A minibinder for the macrophage mannose receptor 1 lectin domain

The target is a C-type lectin domain of mouse macrophage mannose receptor 1.

Target sequence: YKDYQYYFSKEKETMDNARAFCKKNFGDLATIKSESEKKFLWKYINKNGGQSPYFIGMLISMDKKFIWMDGSKVDFVAWATGEPNFANDDENCVTMYTNSGFWNDINCGYPNNFICQ

Starting binder sequence: STLRERIEEEFDDAEDNFLKAEAQPPDAQWKIAYLQHLIAGLQGSGSARAKKKIRNHRAHIAQLRKQIPQFKKDAVVLKKELDVVRRRLAAL

The predicted pose of the binder on its target:
């Protein structure tokens, strides 16, 4: 999409391992900056992915601010209804749902598929 | 814009609304299963912190379970609206 190459994992990893893989083999976890980019990625994983969500390159800070790992300004978000919940302080990572492409906060140590760019 | 173009735009909007509503129940079910997994990992502890986390996760599950029937009802309504617009477009 727009001259970027994406990798969609076939294995599930914790956030730290997923990010290490992306940094070694690509650049980092994916940053999603528009509805068009979200729909592009969603259509791919909907056709080719399983039911498990995919980590993306967004973190939630202790102050509950959203941060892209690449340092980009957060101008676009696509949270699922009722998310992020912030129910516990240990849900600081963000995934993209396979079925809808909407985003959800999750524990960083829970293994998920992931998207590199 | 022509009448056809306006009805085509209505169809695209109706389709988008339906697909969004149809996708929400399976997303919520995945989150419920994830939260149940977290609860299972906490039940051996017995600490006050673990018990608080369990209560918060259970409240979140209850919220998600409450939303699912409404998401399904919304999808049914939106499918009917989509079918109406589809028939209008086919009549041109």
């Amino acid at each position: 999409y727009k001259d970027y190459q994406y990798y969609f994992s076939k294995e599930k990893e914790t956030m730290d391992n997923a990010r290490a893989f992306c940094k070694k083999n690509f650049g980092d976890l994916a940053t999603i900056k528009s509805e068009s980019e979200k729909k592009f990625l969603w259509k791919y994983i909907n056709k080719n992915g399983g039911q498990s969500p995919y980590f993306i390159g967004m973190l939630i800070s202790m102050d509950k601010k959203f941060i892209w790992m690449d340092g980009s300004k957060v101008d676009f978000v696509a949270w699922a209804t009722g998310e992020p919940n912030f129910a516990n302080d240990d849900e600081n990572c963000v995934t993209m749902y396979t079925n809808s492409g909407f985003w959800n906060d999750i524990n960083c140590g829970y293994p998920n598929n992931f998207i590199c760019q | 814009s022509t009448l056809r173009e306006r009805i085509e735009e209505e169809f695209d909007d109706a389709e988008d609304n339906f697909l969004k509503a149809e996708a929400q129940p399976p997303d919520a079910q995945w989150k419920i299963a994830y939260l149940q997994h977290l609860i299972a990992g906490l039940q051996g502890s017995g600490s006050a912190r673990a018990k608080k986390k369990i209560r918060n996760h259970r409240a979140h599950i209850a919220q998600l379970r409450k939303q699912i029937p409404q998401f399904k009802k919304d999808a049914v309504v939106l499918k009917k609206e989509l079918d109406v617009v589809r028939r209008r477009l086919a009549a041109l």

Every structure and every effect on binding below is a computational prediction, with nothing measured.

Round 1 introduces p.Leu38Arg into the binder's first helix and is predicted to improve binding. Leu38 only grazes target Glu91, whereas arginine forms salt bridges with target Asp90 and Glu91 and rests against Asn107. A long, positive side chain probably suits this acidic loop better than a hydrophobic one. Elsewhere, binder Tyr34 and the backbone of binder Lys53 gain hydrogen bonds to target Glu91 and Asn88 respectively, while binder Trp30 loses contact with target Ile106. This variant becomes the working design.

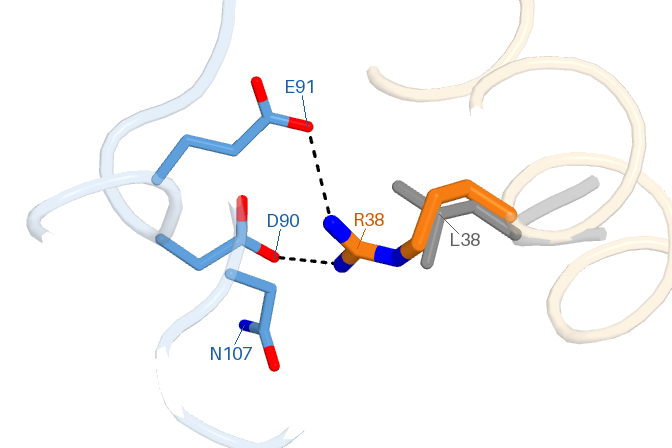
The p.Leu38Arg site, with the old side chain in gray, the new one in orange, and target Asp90, Glu91 and Asn107 in blue. The close-ups each come from a single predicted structure, whose polar contacts are dashed; only those that persist from model to model count as bonds in the text.

Round 2 tries p.Ala23Gln, which is predicted to be harmless but no real help. Glutamine lies against target Asn99 and Ser100, as alanine does. Binder Asp27 gains hydrogen bonds to the backbone of that loop and packing against Asn99, yet these bring no clear advantage. The working design keeps Ala23.

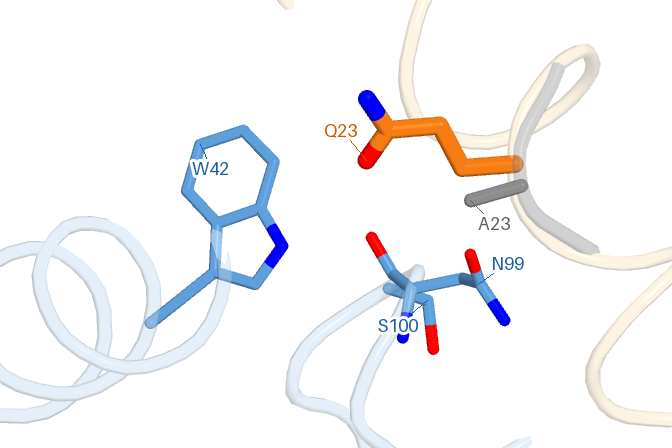
The p.Ala23Gln site with target Trp42, Asn99 and Ser100.

In round 3, p.Lys31Arg + p.His60Arg is expected to reduce affinity sharply. Binder Lys31 forms salt bridges with target Glu83 and Asp105, and hydrogen bonds with Asn104 and the Asp105 backbone. His60, on the binder's second helix, hydrogen-bonds to target Glu83 and leans on Asn85. The variant cannot be placed reliably on the target, so its contacts are unknown. The larger arginines may fit poorly around Glu83, but neither can be singled out, and both are dropped.

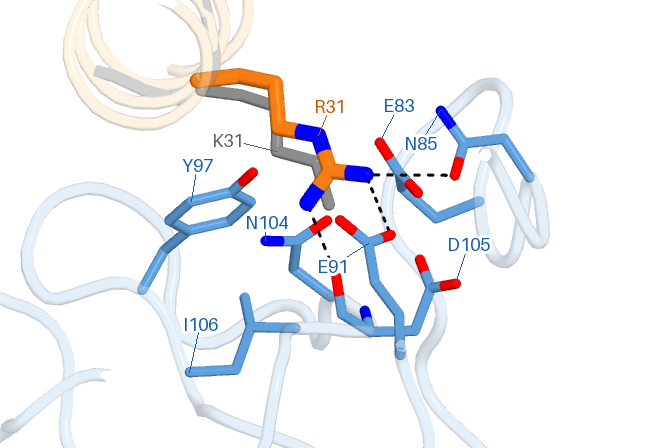
The p.Lys31Arg site with target residues including Glu83, Asn104 and Asp105.

Round 4 combines p.Trp30Gln + p.Asn56Lys and is predicted to impair binding severely. Binder Trp30 spreads its ring across target Pro53, Tyr97 and Tyr110, while binder Asn56 hydrogen-bonds to target Asn88 and the backbone of Ala87. No dependable model of the mutant complex emerges. Losing the broad aromatic surface is a plausible cause, though the lysine may contribute. The working design is unchanged.

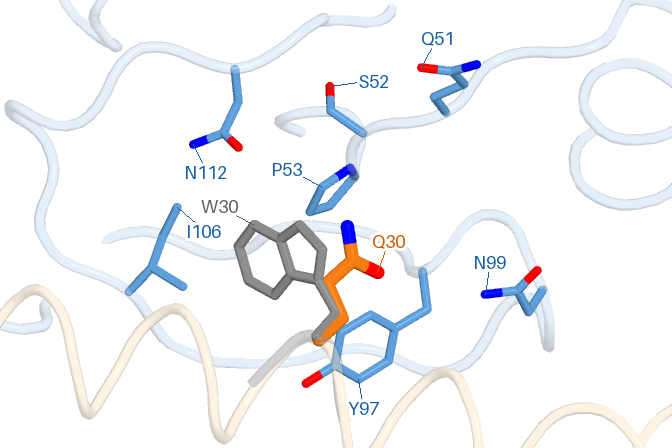
The p.Trp30Gln site with target residues including Pro53, Tyr97 and Ile106.

The mutation in round 5, p.Tyr34Ile, is predicted to be very harmful. Binder Tyr34 does double duty: it lies against target Glu91, Ile106 and Tyr110, and it hydrogen-bonds to Glu91 and the backbone of Asn107. Isoleucine is shorter and has no hydroxyl group, and the variant's position on the target is uncertain. The site probably needs tyrosine's combination of reach, flat surface and polar tip. Tyr34 stays.

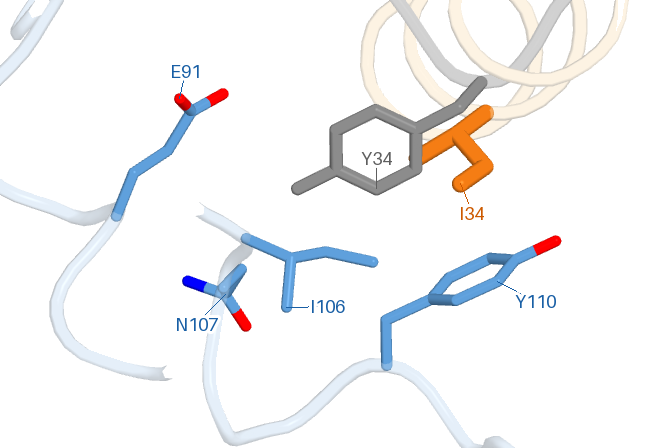
The p.Tyr34Ile site with target Glu91, Ile106, Asn107 and Tyr110.

Round 6 places p.His57Arg + p.His60Arg on the second helix and is expected to reduce affinity. Binder position 57 trades its hydrogen bond and packing with target Asn88 for a salt bridge to Asp90. Binder Arg60 stays against target Asn85, pairs with Glu83 and hydrogen-bonds to the Gly82 backbone. Meanwhile, binder Arg38 loses its salt bridge to target Glu91. The new charge pairs apparently fail to repay the contacts they displace, so both histidines remain.

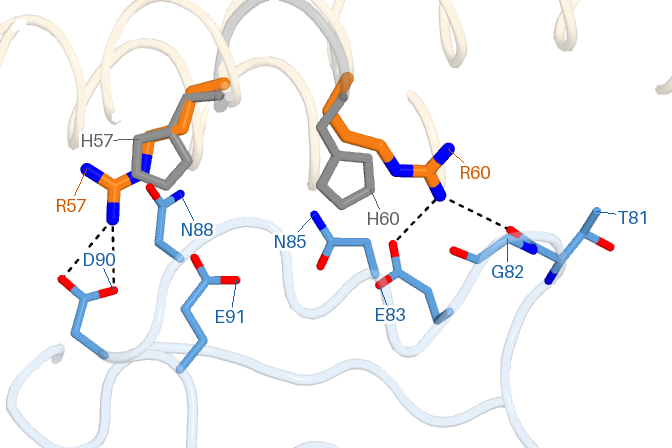
The p.His57Arg + p.His60Arg sites with target residues including Glu83, Asn85, Asn88 and Asp90.

With p.Asp27Gln + p.His37Arg, round 7 is predicted to impair binding. Binder Asp27 hydrogen-bonds to target Asn99 and Ser100 and touches Tyr97. Glutamine keeps the Ser100 and Tyr97 contacts but lets go of Asn99, as does neighboring binder Pro26. At binder position 37, packing against target Tyr110 gives way to a hydrogen bond. Either the looser hold on Asn99 or the lost ring contact could be responsible. Neither mutation is kept.

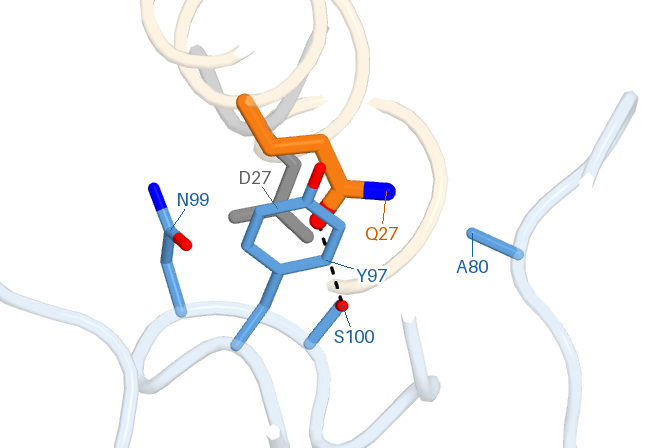
The p.Asp27Gln site with target Ala80, Tyr97, Asn99 and Ser100.

Round 8 makes p.Ala23Gly, which is expected to enhance affinity greatly. Without its methyl group, the residue hardly meets target Asn99 and Ser100, while binder Asp27 gains packing against Asn99 and hydrogen bonds to the backbone of both. Glycine may let the helix settle more comfortably against this loop. However, the much larger glutamine produces the same Asp27 contacts in round 2 with neither gain nor penalty, so contacts and size do not fully explain the result. Gly23 joins Arg38 in the working design.

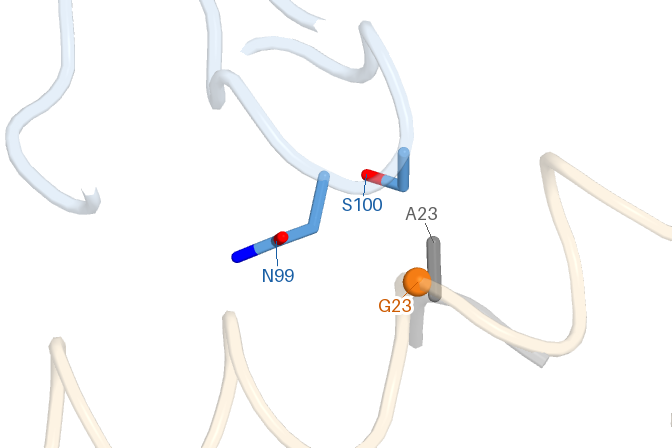
The p.Ala23Gly site with target Asn99 and Ser100.

In round 9, p.Gly23Ser + p.His60Glu is predicted to be strongly harmful. Serine restores side-chain contact with target Asn99 and Ser100. Binder Glu60 keeps a hydrogen bond to target Asn85 but loses the one to Glu83, and it brings negative charge close to Glu83 and Glu91. Farther away, binder Asp16 loses its packing against target Lys39 and its salt bridge to Lys43, and binder Leu19 leaves target Trp42. Charge repulsion and the loss of glycine may both matter. The pair is set aside.

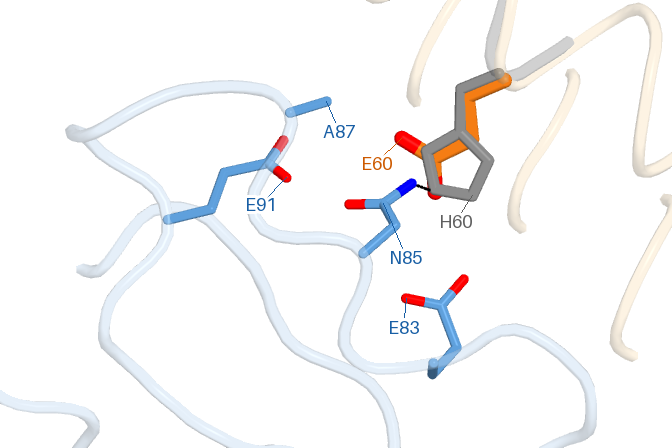
The p.His60Glu site with target Glu83, Asn85, Ala87 and Glu91.

Round 10 tests p.Asp16Met and is predicted to impair binding. Binder Asp16 forms salt bridges with Lys39 and Lys43 on a target helix. Methionine lies against those lysines and target Trp42, but cannot complement their charge. The added nonpolar contact seems a poor exchange for the salt bridges, and Asp16 is retained.

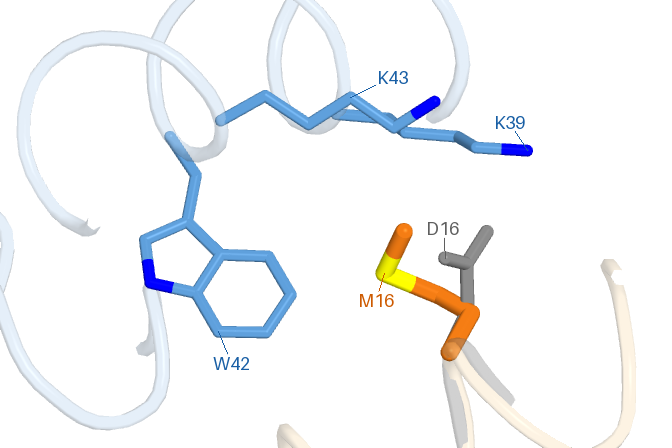
The p.Asp16Met site with target Lys39, Trp42 and Lys43.

Round 11 brings p.Lys20Met + p.Gln63Thr, a pair expected to enhance affinity. Binder Lys20 has mixed surroundings: it pairs with target Glu35, but also sits near the positive Lys38 and against the aromatic Trp42 and Phe102. Methionine keeps only the Trp42 contact, and binder Asp16 now touches that ring too. Binder Gln63 merely brushes target Gly82, and threonine makes no consistent contact. Removing a charge from beside Lys38 and the aromatic rings may explain the gain, although neither mutation is tested alone. Both enter the working design.

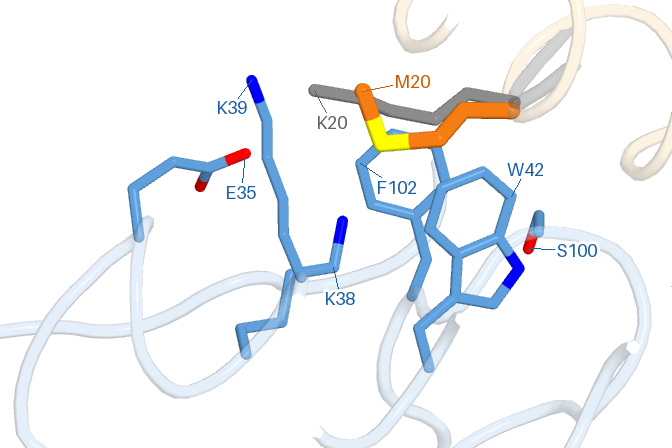
The p.Lys20Met site with target residues including Glu35, Lys38, Trp42 and Phe102.

In round 12, p.Asp27Tyr is expected to reduce affinity drastically. In the working design, binder Asp27 nestles against target Tyr97 and Asn99 and hydrogen-bonds to the side chains and backbone of Asn99 and Ser100. The tyrosine variant yields no trustworthy bound arrangement. A bulky ring probably cannot reproduce the close polar fit of a small carboxylate, and the mutation is discarded.

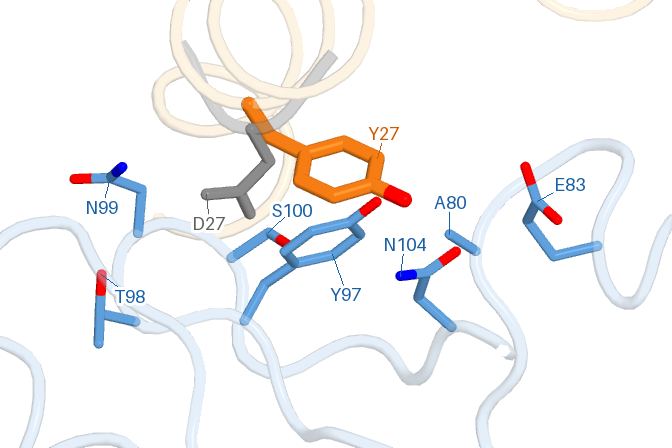
The p.Asp27Tyr variant laid onto the working design's pose, with target residues including Tyr97, Asn99 and Ser100.

Round 13 pairs p.Trp30Glu + p.His60Gln and is predicted to be harmful. Binder Trp30 now covers target Pro53, Ile106 and Tyr110, of which glutamate reaches only Pro53. Binder Gln60 keeps histidine's contacts with target Asn85 and adds one with Ala87, but loses the hydrogen bond to Glu83. The salt bridge from binder Lys31 to target Glu91 also goes, as does the backbone hydrogen bond from binder Lys53 to target Asn88. Reduced hydrophobic cover and lost polar contacts could each contribute. The working design stands.

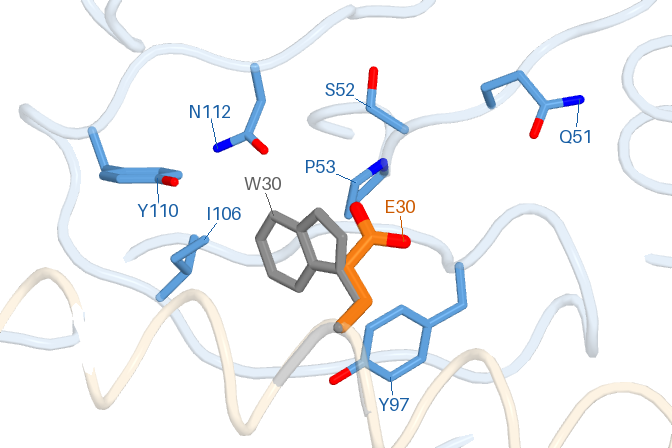
The p.Trp30Glu site with target residues including Pro53, Ile106 and Tyr110.

For round 14, p.Met20Val + p.Lys31Arg is predicted to impair binding. Valine keeps methionine's contact with target Trp42 and adds Phe102. Arginine preserves lysine's interactions with target Glu91, Asn104 and Asp105 and adds a salt bridge to Glu83. These look like gains, but packing is lost between binder Asp16 and target Trp42, and between binder Tyr34 and target Glu91. The cost may therefore fall on the neighbors. Neither mutation is carried forward.

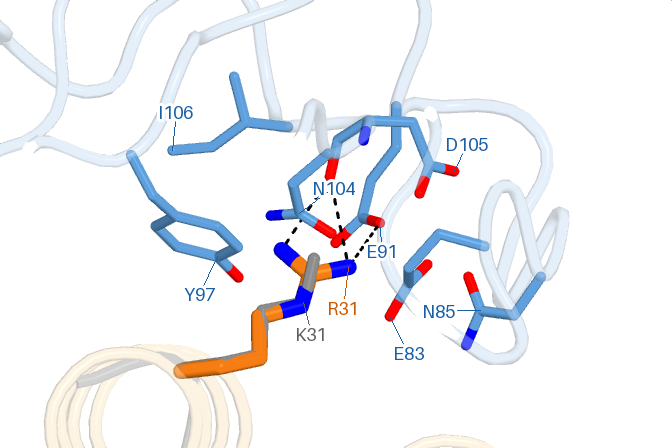
The p.Lys31Arg site in the double mutant, with target residues including Glu83, Glu91 and Asp105.

Round 15 applies p.Asp27Glu + p.Trp30Val, which is expected to reduce affinity substantially. Binder Glu27 still touches target Tyr97 and hydrogen-bonds to Ser100, but both it and binder Pro26 lose target Asn99. Binder Val30 scarcely reaches target Pro53 and misses Ile106 and Tyr110. A new contact between binder Met20 and target Ser100 does not compensate. The acid may be too long and the hydrophobic side chain too small, though their shares cannot be separated. Both are dropped.

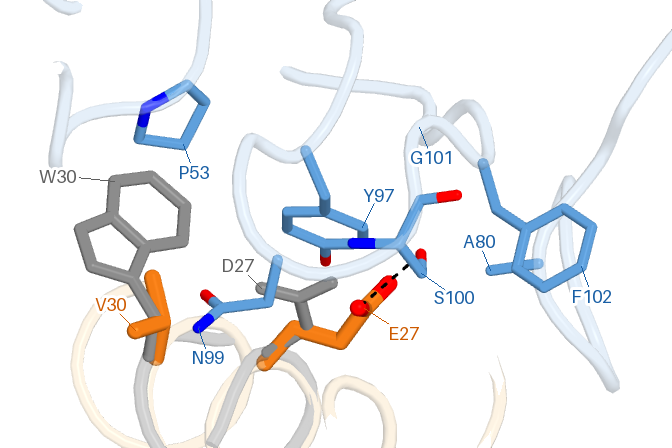
The p.Asp27Glu + p.Trp30Val sites with target residues including Pro53, Tyr97, Asn99 and Ser100.

Round 16 takes p.Lys31Arg alone, and it is predicted to be harmful. As in round 14, arginine keeps lysine's partners and adds target Glu83, while binder Tyr34 loses its packing against target Glu91. This mutation is thus enough to cause a setback without Val20. Its broad guanidinium group may disturb the fit of the tyrosine one helical turn away. Lys31 stays.

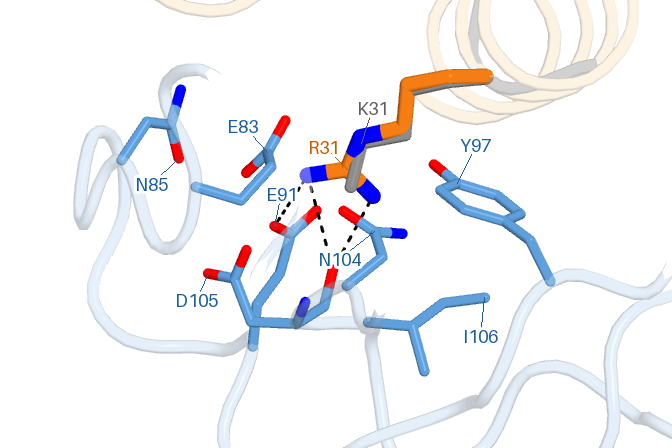
The p.Lys31Arg site with target residues including Glu83, Glu91, Asn104 and Asp105.

Round 17 repeats p.Trp30Gln + p.Asn56Lys on the current working design and is predicted to impair binding. The setback is smaller than in round 4, and this time the complex can be modelled. Binder Gln30 retains target Pro53 but loses Ile106 and Tyr110. Binder Lys56 keeps the contacts with target Ala87, but neither it nor the backbone of binder Lys53 hydrogen-bonds to target Asn88. The mutations adopted since round 4 may cushion these losses. The pair is again left out.

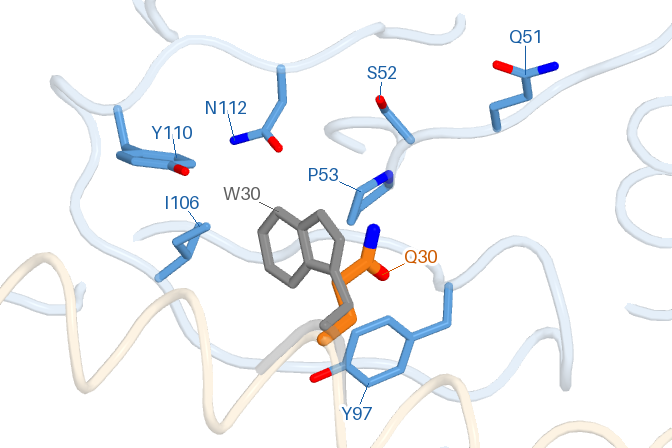
The p.Trp30Gln site with target residues including Pro53, Ile106 and Tyr110.

In round 18, p.Asp27Lys is predicted to be highly harmful. Lysine still lies against target Tyr97 and Asn99 but makes none of aspartate's hydrogen bonds, probably because its amine cannot accept them from the loop. Binder Gln24, Pro26 and Lys31 also lose contacts with target Phe102, Asn99 and Glu91 respectively, while binder Met20 gains one with target Ser100. Asp27 is retained.

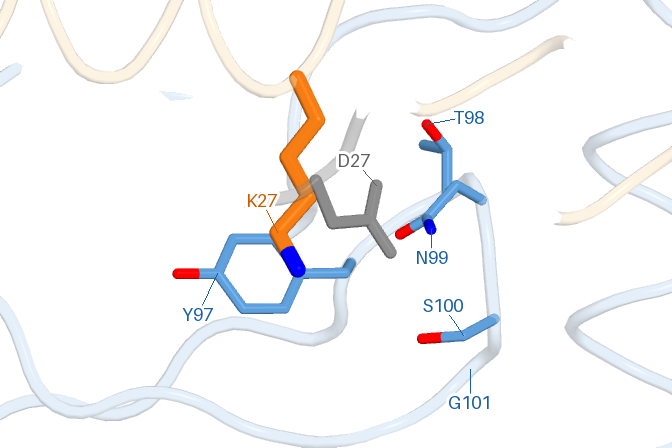
The p.Asp27Lys site with target residues including Tyr97, Asn99 and Ser100.

The best design of the series is the working design from round 11. It carries p.Lys20Met + p.Ala23Gly + p.Leu38Arg + p.Gln63Thr, has a confidently modelled interface, and is predicted to bind far better than the start.

Final binder sequence: STLRERIEEEFDDAEDNFLMAEGQPPDAQWKIAYLQHRIAGLQGSGSARAKKKIRNHRAHIATLRKQIPQFKKDAVVLKKELDVVRRRLAAL

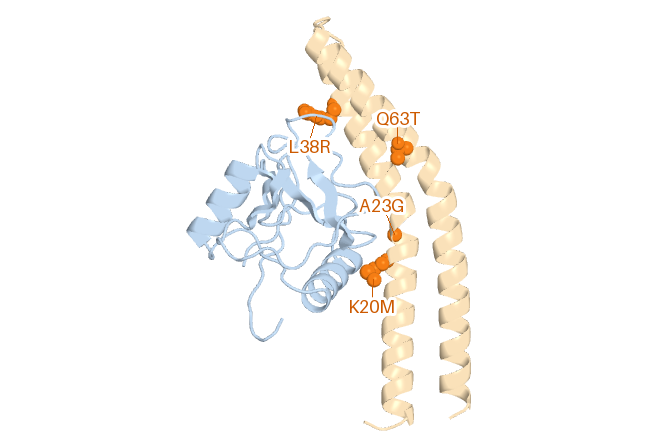
The whole final complex, with the target in pale blue, the binder in pale orange, and side chains that differ from the start as orange spheres.

The predictions favor a binder whose first helix carries the core of the interface. Position 27 calls for aspartate, a short hydrogen-bond acceptor facing target Asn99 and Ser100, and nearby position 23 does best with glycine. Binder Trp30 and Tyr34 supply aromatic cover for the target patch of Pro53, Ile106 and Tyr110, although Trp30 is only ever changed alongside another residue. Lysine at 31 and arginine at 38 complement the target's acidic Asp90, Glu91 and Asp105.

At the edges, the predictions favor an acid at binder position 16, facing the target's helical lysines, and methionine at 20 against target Trp42, tested together with threonine at 63. On the second helix, paired mutations support keeping Asn56, His57 and His60 as hydrogen-bond partners for the target loop from Glu83 to Asn88.

The changes to avoid are lengthening or reversing the charge of binder Asp27, shrinking the aromatic residues, substituting arginine at 31, and probably placing an acid at 60. An added salt bridge does not by itself improve predicted binding, so each new contact has to be weighed against what its neighbors lose.